The target is a thioredoxin domain-containing protein from Acidobacteriota.

Target sequence: MRFLATTVILLGLAIHAFAGENLKLNPRLDYTSDSEDGPLITGDKMEAGAVAGKPAYIILYQEGCYNSKRQARRTVSLYEKYKGQVQFVVIDLDRYLSPAQQGLRKKYFHGIIPHVVVVDKSGAALYDADGEVDESIISGLLDKALQ

Starting binder, a nanobody numbered sequentially along the chain shown: EVQLLESGGGLVQAGDSLRLSCAASGRTSSIFMVGWFRQAPGKEREFVAAIIWNVDVTYYADSVKGRFTISRDNAKNTVYLQMNSLKPEDTAIYYCAAHRGGRGLGPDREDSYDYWGQGTQVTVSS

Every structure and outcome here is computed: a structure prediction model's scoring of the interface decides each verdict, and nothing is measured in an assay.

Can you explain how Val57→Asn, Tyr59→Leu (both CDR2) and Arg103→Lys (CDR3), made together, change binding to the target?

Prediction: They erode binding, by a large margin, and the starting design remains the current lead. In that design, the binder's Val57 rests against Gly140 and Lys144 of a target helix. Tyr59 lies along Ser136 and Ile137, and its side chain hydrogen-bonds to the backbone of both. Arg103 only grazes the target's Asp130 and Glu132. With the three swaps in place, the model no longer settles on a reliable placement, so there are no new contacts to compare. Leucine cannot make tyrosine's side-chain hydrogen bonds, which may be part of the cost, but the three swaps cannot be separated.

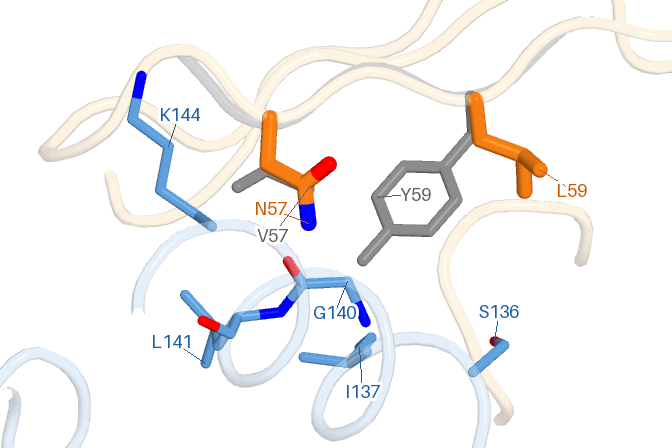
Val57→Asn and Tyr59→Leu laid onto the earlier design's pose, with the old side chains in gray, the new ones in orange, and target residues Ser136, Ile137, Gly140, Leu141 and Lys144 in blue. In every panel, a dashed line is a polar contact in that particular model; only those that persist from model to model count as bonds in the text.

I'm planning to introduce Phe32→Trp in CDR1. What happens to binding?

Prediction: Binding decreases sharply, and the current lead is unchanged. Phe32 of the binder sits against the target's Tyr127 and Ile137, an aromatic residue beside an aliphatic one. Tryptophan is also aromatic, yet the model loses its confident placement of the binder. A plausible reason is size: the larger double ring may not fit where a single ring does.

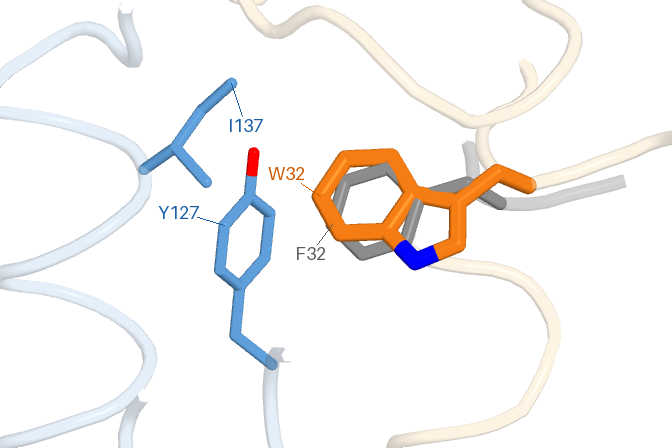
Phe32→Trp beside target residues Tyr127 and Ile137.

Can the Gly104→Thr variant, changed in the middle of CDR3, out-bind the current lead?

Prediction: Yes, it can, and by a wide margin, so Thr104 is carried forward in the new current lead. Gly104 offers the target only its backbone, through a backbone-to-backbone hydrogen bond with Asp134. Thr104 keeps that bond and adds another of the same kind with Glu132. It also hydrogen-bonds to the target's Tyr127 and touches Ile137. The likely gain is that threonine brings a small side chain, with both a hydroxyl and a methyl group, to a spot where glycine has none.

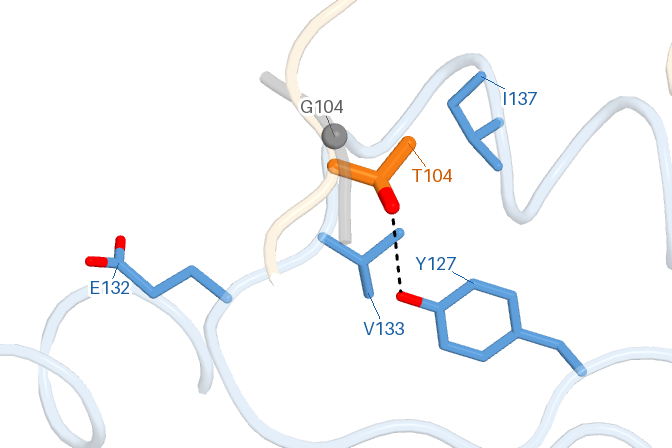
Gly104→Thr beside target residues Tyr127, Glu132, Val133 and Ile137.

Is the binding of the binder to the target lower or higher after Val57→Ile in CDR2?

Prediction: Lower, by a large margin, so Val57 stays in the current lead. The swap adds a single carbon, and Ile57 still touches the same target residues as Val57: Gly140, Leu141 and Lys144. The changes appear around it. The binder's Ile52 loses its contact with Leu141, and Tyr59 loses its side-chain hydrogen bond to the backbone of Ile137. Arg103 gains a backbone-to-backbone hydrogen bond with Asp130. One reading is that the extra bulk unsettles its CDR2 neighbors.

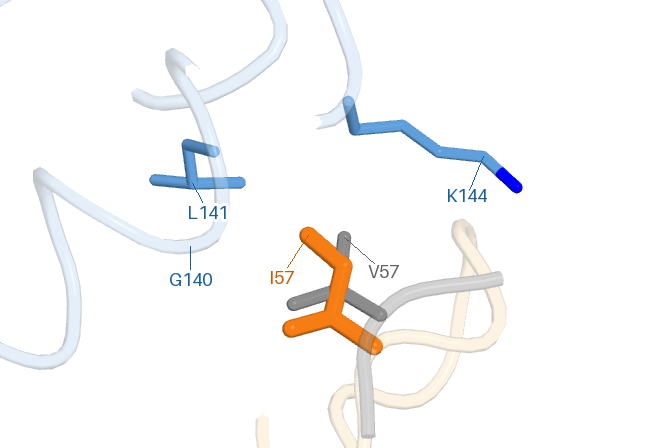
Val57→Ile beside target residues Gly140, Leu141 and Lys144.

Can you explain how Met33→Leu (CDR1), Ile52→Val (CDR2) and Gly106→Tyr (CDR3), made together, change binding to the target?

Prediction: They erode binding heavily, and none of the three is kept. In the current lead, Met33 touches the target's Ile137, Ile52 rests on Leu141, and Gly106 merely brushes Asp134 and Ser136. The variant has no trustworthy placement, so its contacts cannot be read. Two of the swaps exchange one nonpolar side chain for another, while the third puts a large aromatic ring where there was no side chain. That ring is the most drastic change, but the trial cannot show that it is to blame.

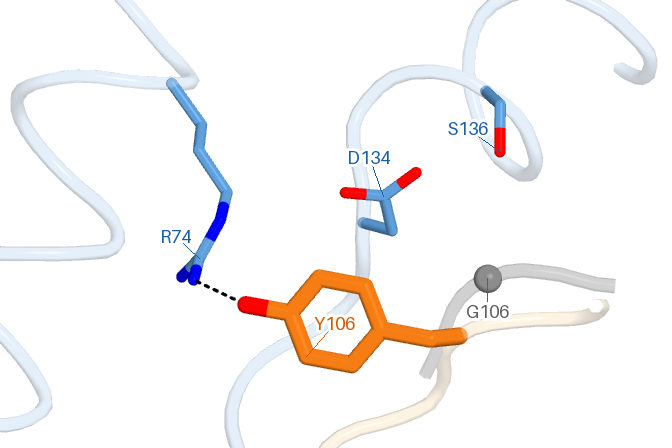
Gly106→Tyr beside target residues Arg74, Asp134 and Ser136.

I'm planning to introduce Val55→Leu (CDR2) with Gly106→Met and Asp108→Glu (both CDR3). What happens to binding?

Prediction: Binding increases plainly, and all three swaps enter the current lead. Val55 had rested on the target's Lys144; Leu55 meets Leu126 instead, pairing two nonpolar side chains. Met106 reaches Arg74, Glu132, Val133 and Asp134, where glycine made only slight contact. Position 108 has no steady contact with the target before or after. Nearby, Thr104 now bonds to Asp130 backbone to backbone, and its side chain hydrogen-bonds to the backbone of Glu132. Some contacts go: Phe32 leaves Ile137, Val57 leaves Leu141, and Tyr59 loses its bond to the backbone of Ser136. The long, flexible methionine probably helps by covering more surface, though the credit belongs to the set.

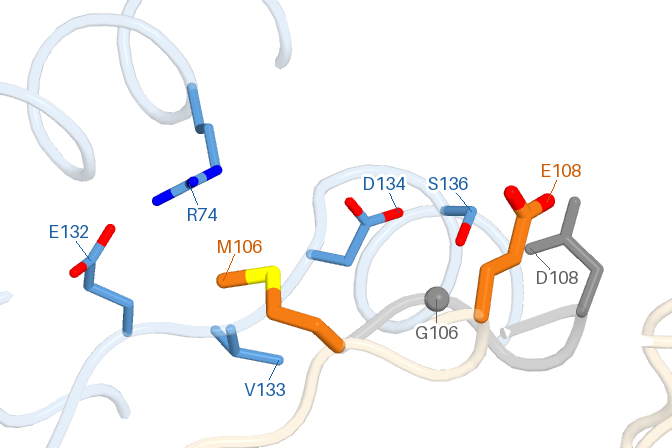
Gly106→Met and Asp108→Glu beside target residues Arg74, Glu132, Val133, Asp134 and Ser136.

Can the Phe32→Tyr variant, changed in CDR1, out-bind the current lead?

Prediction: No, it falls far short, and Phe32 stays. In the current lead this phenylalanine rests on the target's Tyr127. Tyrosine keeps the ring and adds one hydroxyl, yet the confident placement is gone. The added polar group may be poorly accommodated in what is otherwise a ring-against-ring contact.

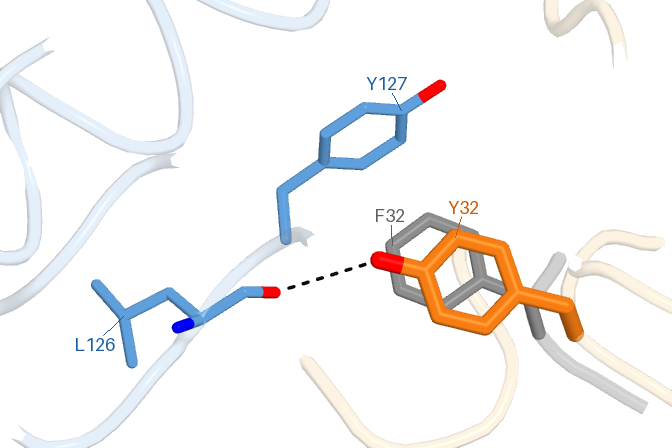
Phe32→Tyr beside target residues Leu126 and Tyr127.

Is the binding of the binder to the target lower or higher after Phe32→Trp (CDR1), Gly102→Val and Thr104→His (both CDR3) are made together?

Prediction: Lower, by a large margin, and the current lead is unchanged. Before the swaps, Phe32 covers Tyr127, Gly102 skims Asp128, Ala129 and Asp130, and Thr104 holds Asp130 and Glu132 through hydrogen bonds. Afterward the model gives no dependable placement. All three side chains become bulkier, which may crowd the interface. Phe32→Trp also failed alone in the starting design, but the shares of the other two swaps stay unknown.

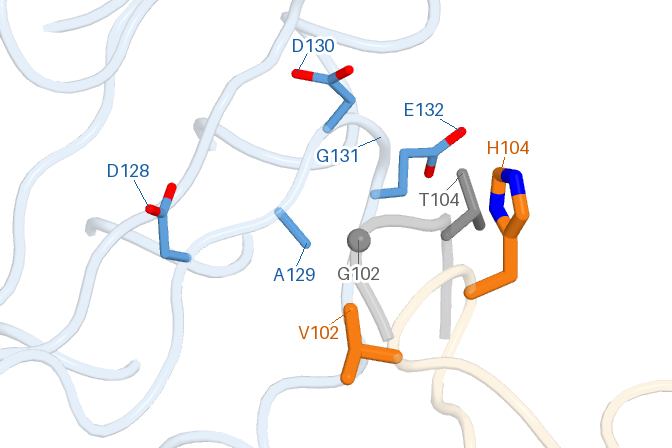
Thr104→His and Gly102→Val beside target residues Asp128, Ala129, Asp130, Gly131 and Glu132.

Can you explain how Phe32→Met (CDR1), Thr104→Ser and Leu105→Tyr (both CDR3), made together, change binding to the target?

Prediction: They erode binding badly, and the current lead stands. Phe32 and Thr104 start with the contacts just described. Leu105 touches the target's Ile137, while its backbone pairs with the backbones of Glu132 and Asp134. None of this can be traced in the variant, whose placement is unreliable. Methionine gives up the aromatic ring facing Tyr127, a possible loss, but the trial does not isolate it.

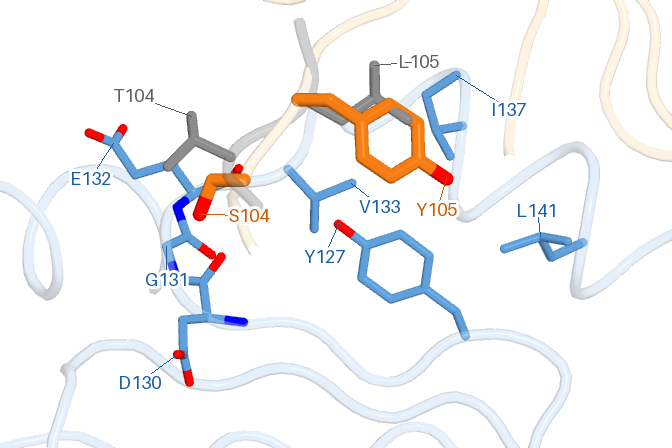
Leu105→Tyr and Thr104→Ser laid onto the earlier design's pose, beside target residues Tyr127, Asp130, Gly131, Glu132, Val133, Ile137 and Leu141.

I'm planning to introduce Gly102→Lys in CDR3. What happens to binding?

Prediction: Binding decreases plainly, and Gly102 is kept. On paper the swap looks attractive: Lys102 forms a salt bridge with the target's Asp128 and hydrogen-bonds to its backbone, where glycine made only fleeting contact. Meanwhile, Thr104 loses its side-chain bond to the backbone of Glu132. The contacts do not fully explain the result. At the least, a new charge pair here does not guarantee a gain.

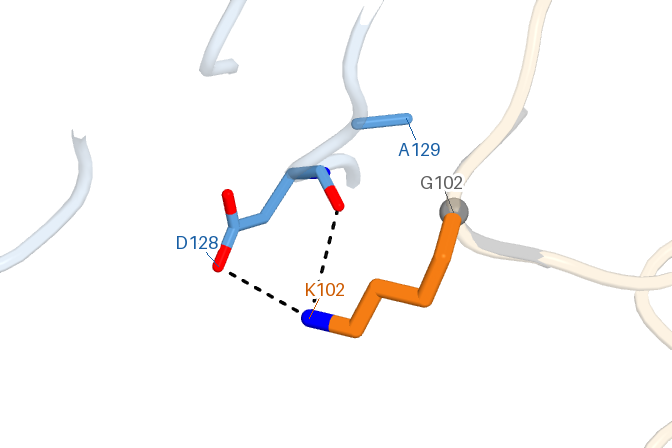
Gly102→Lys beside target residues Asp128 and Ala129.

Can the Thr104→Lys variant, changed in CDR3, out-bind the current lead?

Prediction: No, it falls far short, and Thr104 stays. Lys104 keeps the backbone-to-backbone hydrogen bond with the target's Asp130. It loses threonine's side-chain bond to the backbone of Glu132 and the close contact with that residue, and the neighboring Met106 lets go of Arg74. Although acidic residues are nearby, the long lysine chain seems a poor substitute for compact threonine.

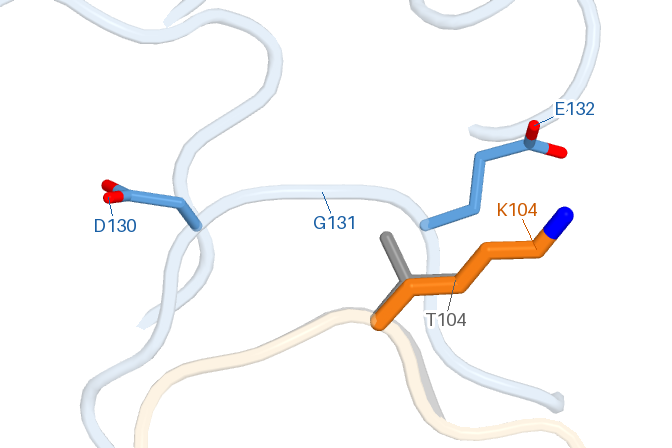
Thr104→Lys beside target residues Asp130, Gly131 and Glu132.

Is the binding of the binder to the target lower or higher after Leu105→Arg in CDR3?

Prediction: Lower, by a large margin, and Leu105 is retained. Leucine sets a nonpolar side chain against the target's Ile137, while its backbone bonds to Glu132 and Asp134. With arginine, the model loses its confident placement. A long, charged side chain is probably ill suited to a spot facing isoleucine, even with acidic residues close by.

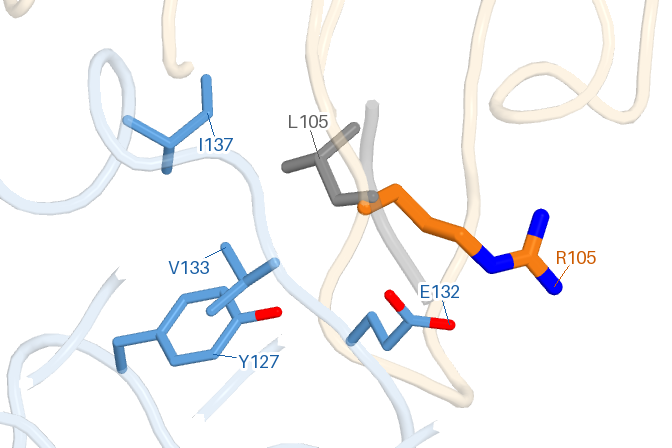
Leu105→Arg laid onto the earlier design's pose, beside target residues Tyr127, Glu132, Val133 and Ile137.

Can you explain how Met106→Leu in CDR3 changes binding to the target?

Prediction: It erodes binding, plainly though not drastically, so Met106 stays. Leu106 still touches the target's Val133 and Asp134 but no longer reaches Arg74 or Glu132. Thr104 also loses its side-chain bond to the backbone of Glu132. Both residues are nonpolar, so the likely difference is length: leucine is shorter and covers less.

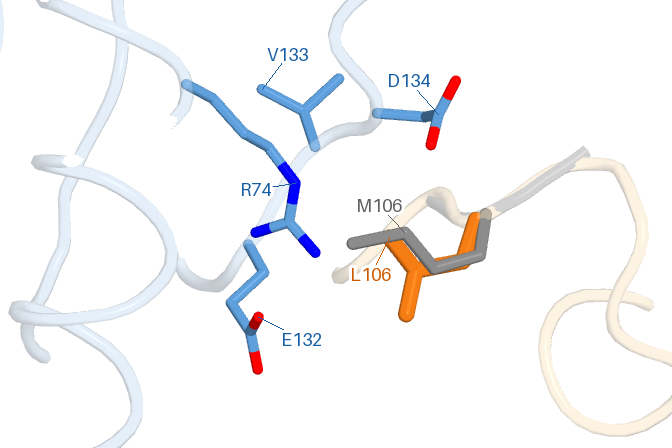
Met106→Leu beside target residues Arg74, Glu132, Val133 and Asp134.

I'm planning to introduce Tyr59→His in CDR2. What happens to binding?

Prediction: Binding decreases plainly, and the current lead keeps Tyr59. The tyrosine lies against the target's Ser136, Ile137 and Gly140, and its side chain hydrogen-bonds to the backbone of Ile137. His59 replaces all of that with one hydrogen bond to Ser136. Histidine's smaller, more polar ring probably covers this helix less well.

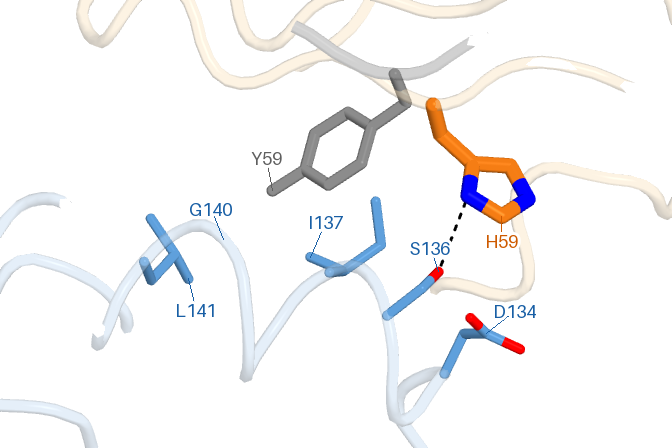
Tyr59→His beside target residues Asp134, Ser136, Ile137, Gly140 and Leu141.

Can the Pro107→Leu variant, changed in CDR3, out-bind the current lead?

Prediction: Yes, it can, by a plain margin, and Leu107 joins the current lead. Proline touches the target's Asp134 and Ile137. Leucine stays against Ile137 and gains a hydrogen bond from its own backbone to Asp134, while Tyr59 gives up its contact with Ser136. Leucine's backbone is not tied into a ring as proline's is, which may be what allows the new bond.

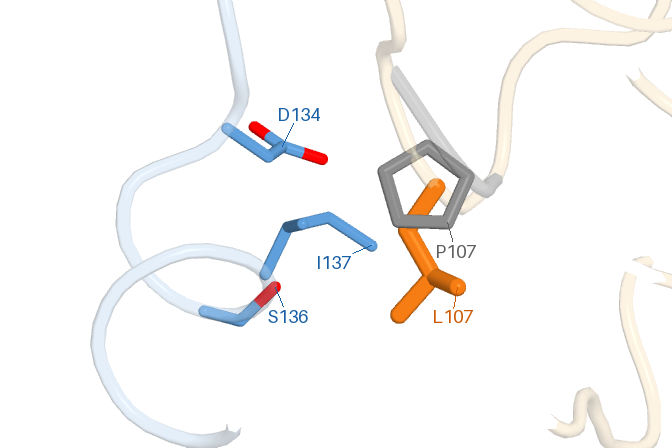
Pro107→Leu beside target residues Asp134, Ser136 and Ile137.

Is the binding of the binder to the target lower or higher after Leu105→Ile in CDR3?

Prediction: Lower, plainly, so Leu105 stays. Ile105 keeps both backbone pairings, with Glu132 and Asp134, as well as the contact with Ile137, and it even adds Val133. The listed contacts therefore do not explain the drop. The two side chains differ only in where they branch, so shape may matter here, but that is a guess.

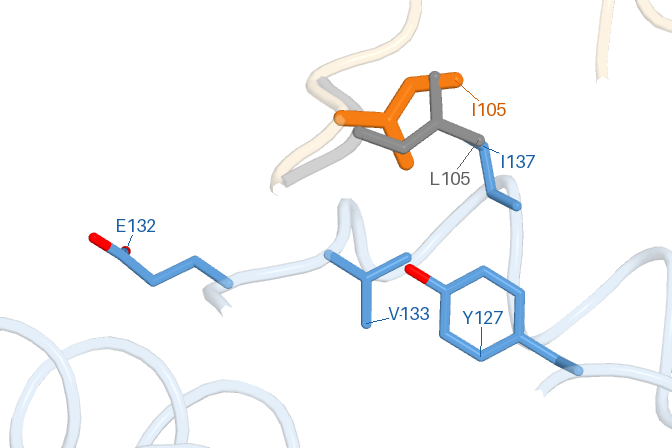
Leu105→Ile beside target residues Tyr127, Glu132, Val133 and Ile137.

The overall best is the Pro107→Leu variant, which also carries Gly104→Thr, Val55→Leu, Gly106→Met and Asp108→Glu. It is predicted to bind far better than the starting design.

Final binder sequence: EVQLLESGGGLVQAGDSLRLSCAASGRTSSIFMVGWFRQAPGKEREFVAAIIWNLDVTYYADSVKGRFTISRDNAKNTVYLQMNSLKPEDTAIYYCAAHRGGRTLMLEREDSYDYWGQGTQVTVSS

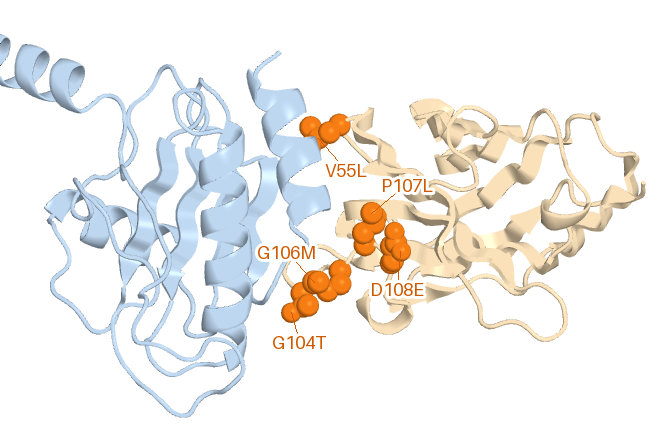
The whole final complex, with the target in pale blue, the binder in pale orange, and the side chains that differ from the start as orange spheres.

What does this target want from a binder? The predictions favor a CDR3 that runs along target residues Asp130 to Asp134, pairing backbone to backbone, while nonpolar side chains cover Ile137. Position 104 favors compact threonine over glycine or lysine. Position 105 favors leucine over isoleucine or arginine, and position 107 leucine over proline. At 106, methionine arrived as part of a successful set, and shortening it to leucine costs binding. Glycine at 102 is favored over lysine.

From CDR1, Phe32 covers Tyr127, and neither tryptophan nor tyrosine replaces it. From CDR2, Tyr59 and Val57 serve the helix from Ser136 to Lys144, where histidine at 59 and isoleucine at 57 both do worse. Leu55 meets Leu126, but its own contribution was never isolated. The same doubt covers Met33 and Ile52, which were changed only alongside other residues.

What the predictions advise against is adding bulk where the fit is already close, and trusting charge alone. The target's acidic residues look like an invitation to lysine or arginine, yet lysine at 102 or 104 and arginine at 105 all lower predicted binding.